# Nanobody mutations at the surface of a PilZ domain protein

The target was a PilZ domain protein from Planctomycetes bacterium Pan216: MPDHCDHSEHQRGPTRLLFKPKGGEKRRQAERITTRRSVLLRIGDDTHHVSLLDLSPTGSRVLNNAQLPIETRVVIDLLPEITLDATIRWCKTDVDGFQLGVHFDEPLAFETVWKVRAHRD

The starting nanobody, numbered sequentially along its chain, was: EVQLVESGGGLVQPGGSLRLSCAASGRTSGIQEMGWFRQAPGKGRELVASISRDSSVIYYPDSVEGRFTISRDNAKRMVYLQMNSLRAEDTAVYYCAAVWQEEGGPEELYWGQGTQVTVSS

All structures and binding outcomes described here were computed predictions, and none was measured.

## CDR3 and its neighbours

With binder valine 57 changed to tyrosine and leucine 109 to histidine, predicted binding dropped sharply relative to the starting design, which served as the first template. Val57 had rested against target Phe110, and Leu109 against target Trp114 and Ala118. The variant could not be placed reliably, so its contacts were unknown and neither mutation could be singled out.

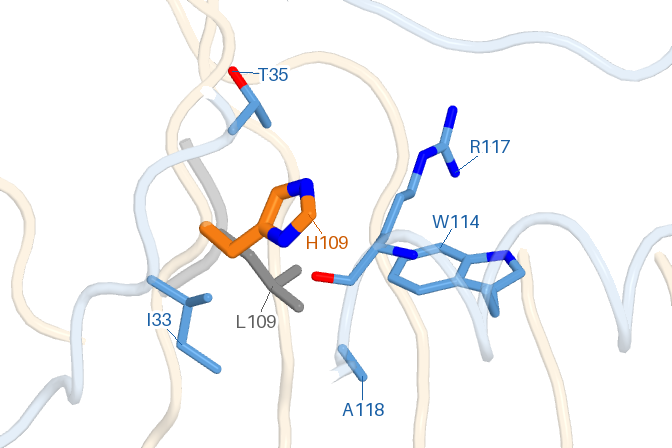
Leucine 109 to histidine, overlaid on the template's pose near target Trp114 and Ala118, with the old side chain gray, the new one orange and target residues blue. These views use one predicted model apiece and draw its polar contacts as dashes; the discussion ignores those that don't recur across predictions.

According to the model, mutating leucine 109 to asparagine probably lowered affinity a great deal. Again no dependable pose emerged. This template may have relied on the nonpolar contact with target Trp114 and Ala118, which a small amide would reproduce poorly.

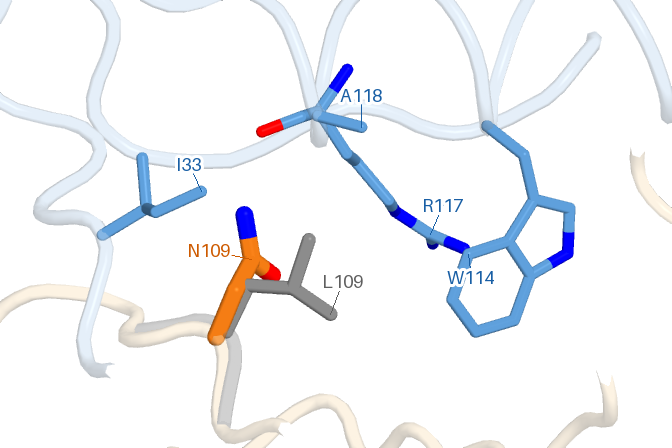
Leucine 109 to asparagine, overlaid on the template's pose near target Ile33, Trp114 and Ala118.

If serine 50 were changed to asparagine and proline 106 to leucine, modelled binding would probably be about the same. Asn50 hydrogen-bonded to target Trp114, against which serine had packed, and reached target Phe110. Leu106 kept proline's contact with target Arg36 but lost Leu53. The pose shifted, adding a salt bridge from binder Glu1 to target Arg32 while breaking CDR3 hydrogen bonds to target Asp54 and Arg61. Gains and losses may have cancelled, and the template was retained.

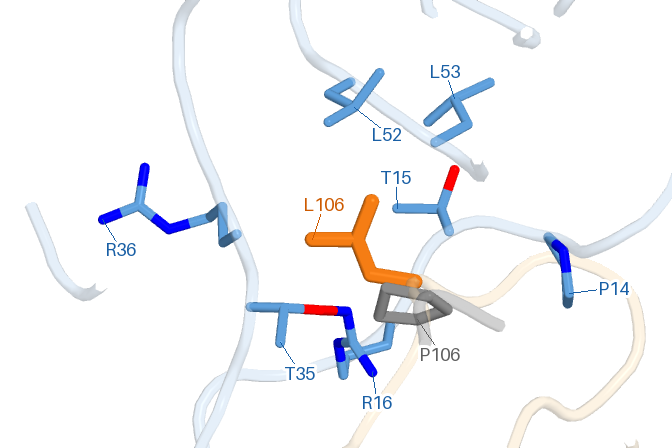
Proline 106 to leucine, beside target Arg36 and Leu53.

Should glycine 105 to tyrosine and glutamate 107 to valine be adopted, the target was expected to be held far more weakly. The backbone of Gly105 had hydrogen-bonded to target Arg61. Glu107 had paired backbones with target Leu53, touched Asp54 and formed a salt bridge with Arg117. Valine cannot supply that charge, and tyrosine restricts a loop more than glycine does, but the pose was too uncertain to confirm either explanation.

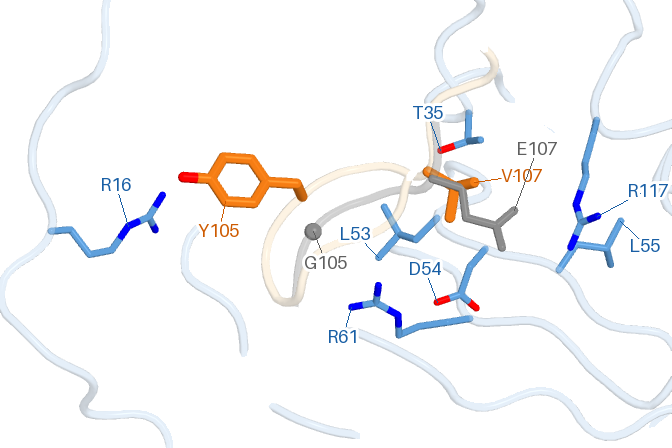
Glycine 105 to tyrosine and glutamate 107 to valine, overlaid on the template's pose near target Leu53, Arg61 and Arg117.

The variant combining serine 29 to phenylalanine with leucine 109 to histidine was predicted to bind much less tightly than the template. It yielded no trustworthy pose. Ser29 had made no lasting target contact, so suspicion fell on the replacement of Leu109 beside target Trp114 and Ala118.

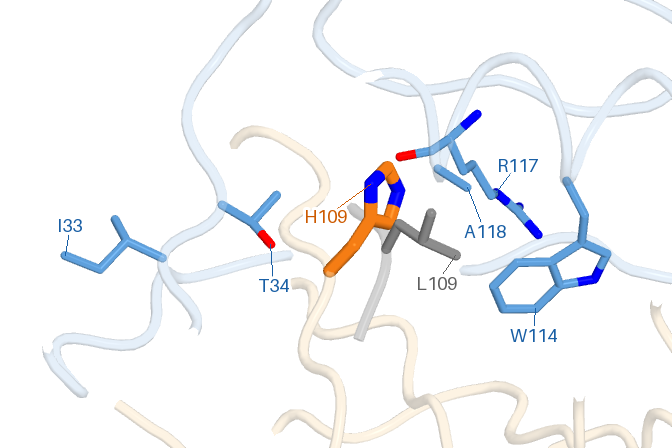
Leucine 109 to histidine, with target Ile33, Trp114 and Ala118.

Given glycine 105 to glutamate and leucine 109 to histidine, computed binding fell steeply. The complex was too uncertain to show whether the binder's backbone bond to target Arg61 survived. Histidine had now accompanied large losses with different partners, suggesting that its polar ring suited this template poorly, although it was never tested alone.

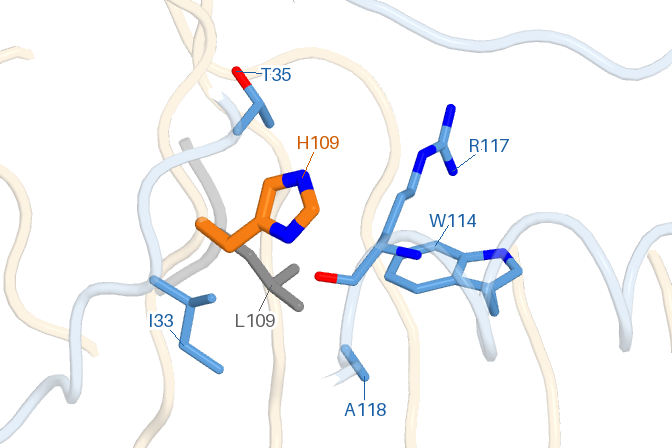
Leucine 109 to histidine, overlaid on the template's pose near target Trp114, Arg117 and Ala118.

In the model, glutamate 103 to proline with leucine 109 to glutamine probably reduced affinity greatly. Position 103 had no steady contact before or after. In a shifted pose, Gln109 paired backbones with target Ile33 and hydrogen-bonded to Thr35 and the Arg117 backbone, but gave up Trp114 and Ala118. The new bonds may not have repaid the lost packing, or proline may have strained the loop.

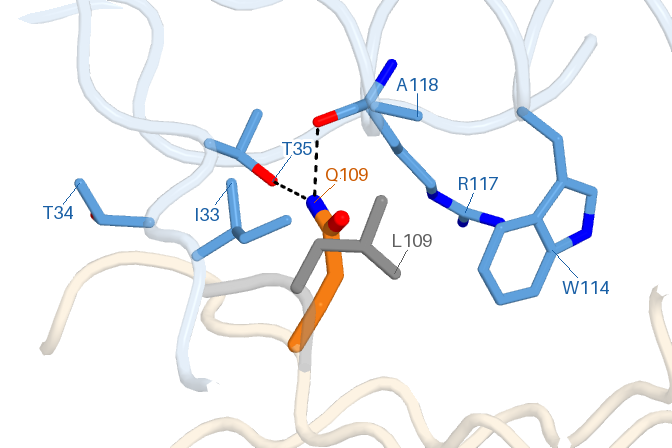
Glutamate's neighbour in sequence aside, the view shows leucine 109 to glutamine among target Ile33, Thr35, Trp114 and Arg117.

If serine 29 were mutated to phenylalanine and proline 106 to valine, predicted binding would probably improve. Phe29 made no steady contact, while Val106 preserved proline's packing against target Arg36 and Leu53. The pose adjusted so that binder Gln101 packed against target Asp54, and binder Glu107 against target Arg117. Removing the proline ring may have let CDR3 settle more closely, though the mutations were not separated. This variant became the template.

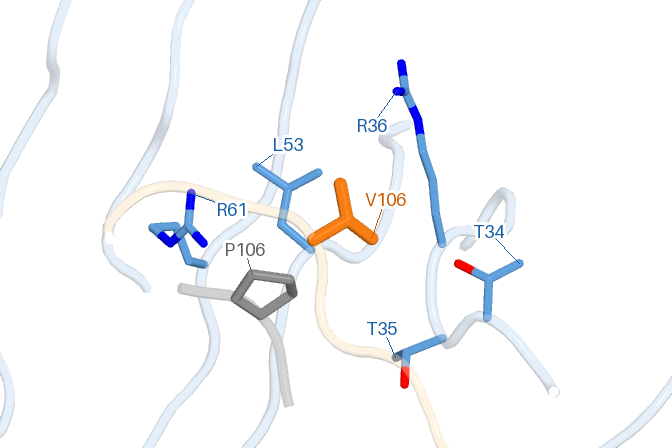
Proline 106 to valine, beside target Arg36 and Leu53.

Were arginine 53 to glycine and glycine 105 to aspartate adopted, the model expected a weaker hold on the target. Binder position 53 made no persistent contact in either form. Asp105 retained the backbone bond to target Arg61 but formed no salt bridge with it. The pose moved, yet the contacts did not explain the decline.

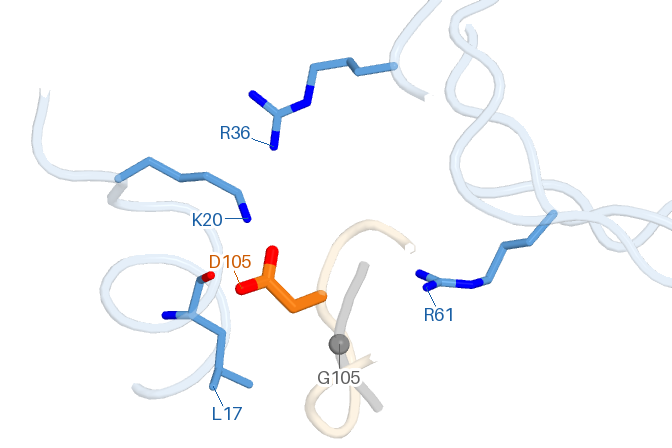
Glycine 105 to aspartate near target Arg36 and Arg61, with the old binder overlaid on the new pose.

## The helical face and its flanks

On the prediction, the variant with glycine 26 to tyrosine and tyrosine 59 to tryptophan may well have bound less tightly than the template. Position 26 remained without steady contact. Trp59 still lay against target Phe110 and Glu111 but lacked tyrosine's hydrogen bond to Glu111, and binder Leu47 also lost touch with that glutamate. A larger ring apparently could not replace a well-placed hydrogen-bond donor.

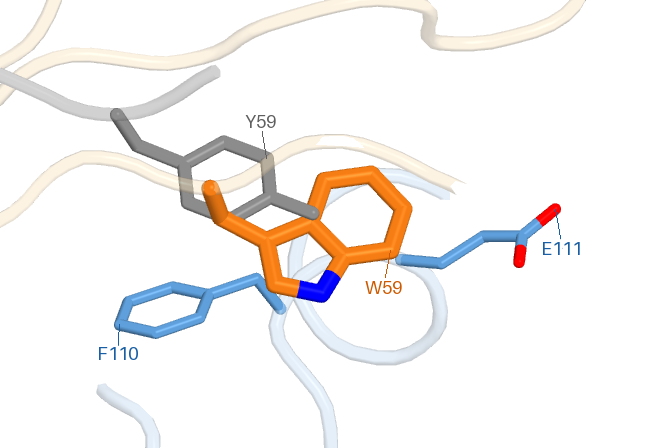
Tyrosine 59 to tryptophan, with target Phe110 and Glu111.

Given phenylalanine 29 to tyrosine and tyrosine 110 to phenylalanine, predicted binding stayed roughly level. Position 29 still made no lasting contact, and the binder's new Phe110 packed against target Arg32 as tyrosine had, suggesting that the hydroxyl was dispensable. Binder Leu47 and Gln113 lost contact with target Glu111 and Gln29, respectively, at little apparent cost. The template was kept.

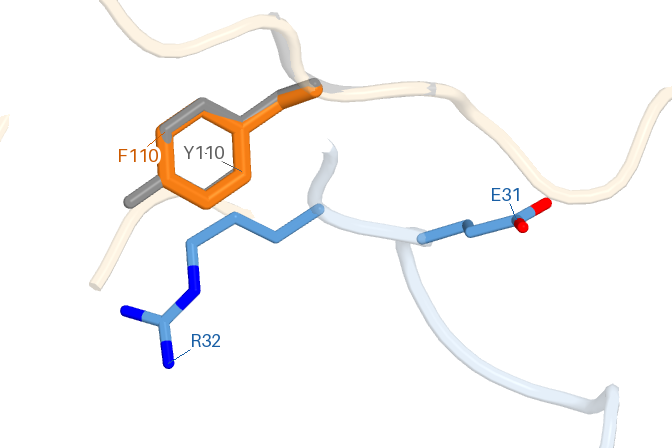
Tyrosine 110 to phenylalanine near target Glu31 and Arg32, with the old binder overlaid on the new pose.

By the model's account, glycine 35 to tryptophan with leucine 109 to tyrosine probably lowered affinity severely. Gly35 had only grazed target Trp114. In this template, Leu109 paired backbones with target Ile33 and lay against Trp114, Arg117 and Ala118. No credible pose was found, perhaps because the bulky rings crowded the space that Trp114 needed.

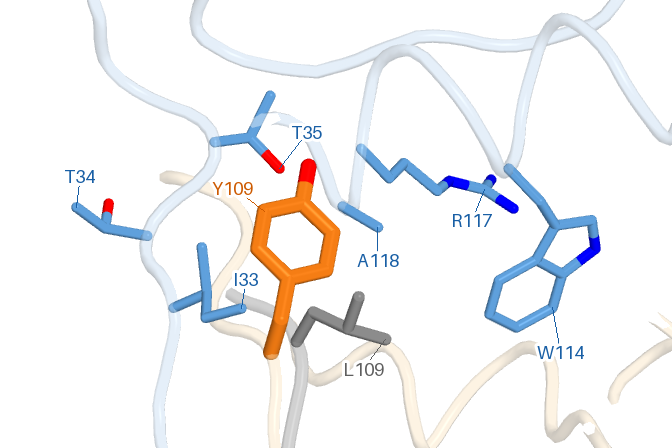
Leucine 109 to tyrosine, overlaid on the template's pose near target Ile33, Trp114 and Ala118.

If tyrosine 59 alone were changed to leucine, modelled binding would probably be compromised. Leu59 still touched target Glu111 but lost both the hydrogen bond to it and the packing against target Phe110. The pose shifted, and binder Trp111 left target Glu31. Together with the tryptophan variant, this suggested that position 59 needed a ring able to bond to the glutamate.

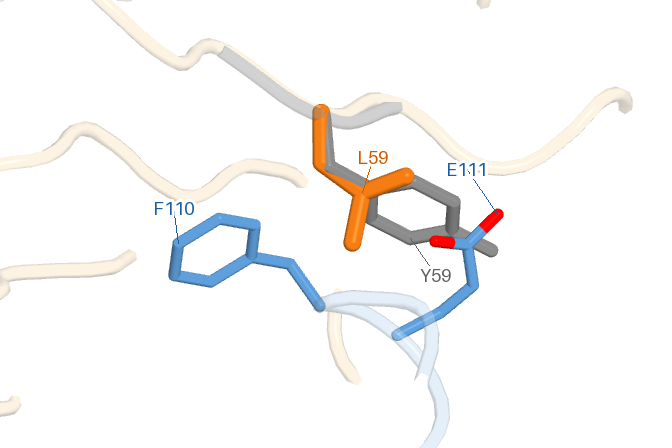
Tyrosine 59 to leucine near target Phe110 and Glu111, with the old binder overlaid on the new pose.

Should serine 50 to isoleucine and tyrosine 59 to histidine be adopted, the target was predicted to be held more tightly. Serine had touched only target Trp114, whereas Ile50 spanned Phe110 and Trp114. His59 preserved tyrosine's packing and its hydrogen bond to target Glu111. Binder Glu33 gained a hydrogen bond to Trp114, and binder Ala97 came to rest against it. Fuller coverage of the aromatic pair was a plausible cause, although neither mutation was isolated. Both entered the template.

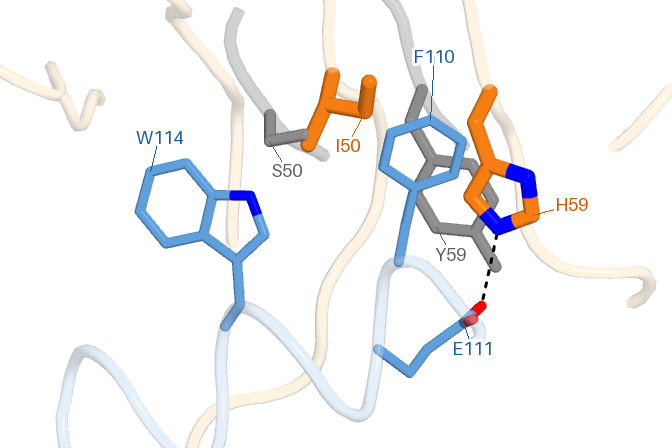
Serine 50 to isoleucine and tyrosine 59 to histidine, with target Phe110, Glu111 and Trp114.

## Between the target's strand and helix

Taken alone, leucine 109 to asparagine on this template was predicted to bind the target more tightly. Asn109 kept leucine's backbone pairing with target Ile33 and its packing against Ile33 and Trp114. It gave up packing against Arg117 and Ala118 but hydrogen-bonded to the backbones of Ile33 and Arg117, linking strand and helix. Binder Trp111 also gained contact with target Trp114.

The same mutation had fared very poorly in the starting design. The intervening changes may have seated the loop where the amide could find partners, while Ile50 supplied nonpolar contact nearby. Asn109 was carried forward.

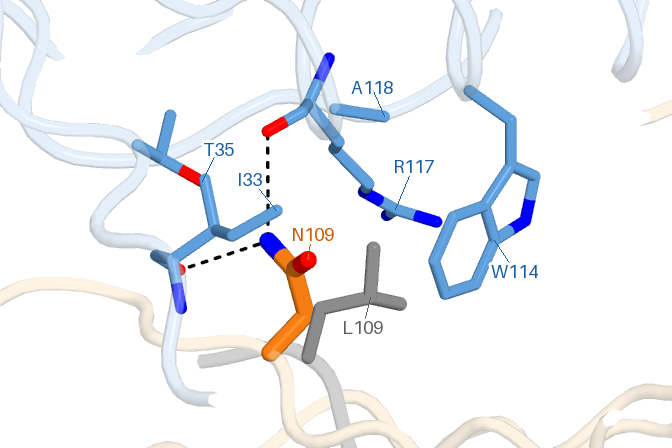
Leucine 109 to asparagine, among target Ile33, Trp114 and Arg117.

With isoleucine 50 changed to valine and tyrosine 110 to leucine, computed binding dropped. Val50 still touched target Phe110 and Trp114, Leu110 still touched target Arg32, and binder Val2 gained a backbone bond to target Ala30. The contacts therefore offered no clear explanation. Valine may have filled the space less completely, or the arginine may have preferred an aromatic face.

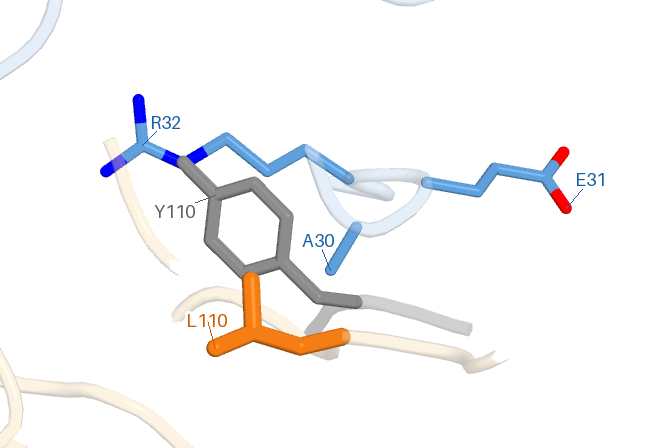
Tyrosine 110 to leucine, beside target Ala30, Glu31 and Arg32.

## The interface as a whole

The best design carried Phe29, Ile50, His59, Val106 and Asn109, and was predicted to bind far better than the start, with a confidently modelled interface: EVQLVESGGGLVQPGGSLRLSCAASGRTFGIQEMGWFRQAPGKGRELVAIISRDSSVIHYPDSVEGRFTISRDNAKRMVYLQMNSLRAEDTAVYYCAAVWQEEGGVEENYWGQGTQVTVSS

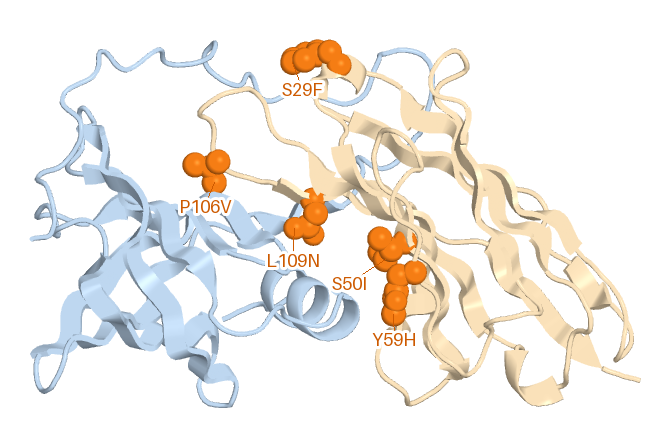
The final complex, with the target pale blue, the binder pale orange and the side chains that differ from the start as orange spheres.

The predictions favored a largely nonpolar cradle for target Phe110 and Trp114, formed by binder Phe37, Leu47, Ile50, Val57, Ala97, Val99 and Trp111. Around it, they favored a ring at binder position 59 that could hydrogen-bond to target Glu111, as tyrosine and histidine did. Binder Glu33 and Glu107 supplied the acidic partners for target Arg117.

CDR3 carried the other side of the interface. Binder residues 107, 109 and 111 paired backbones with target Thr35, Ile33 and Glu31, respectively, while binder Gln101 and Gly105 bonded to target Asp54 and Arg61. The preferred designs placed compact valine at 106 against target Arg36 and Leu53, and an aromatic ring at 110 against target Arg32. Position 109 depended on its surroundings: leucine was favored at the start, and asparagine only once the other mutations were present.

The predictions argued against leucine or tryptophan at binder position 59. With less certainty, because these changes came in pairs, they also disfavored histidine, glutamine or tyrosine at 109, tryptophan at 35, replacement of Gly105 and removal of the charge at 107.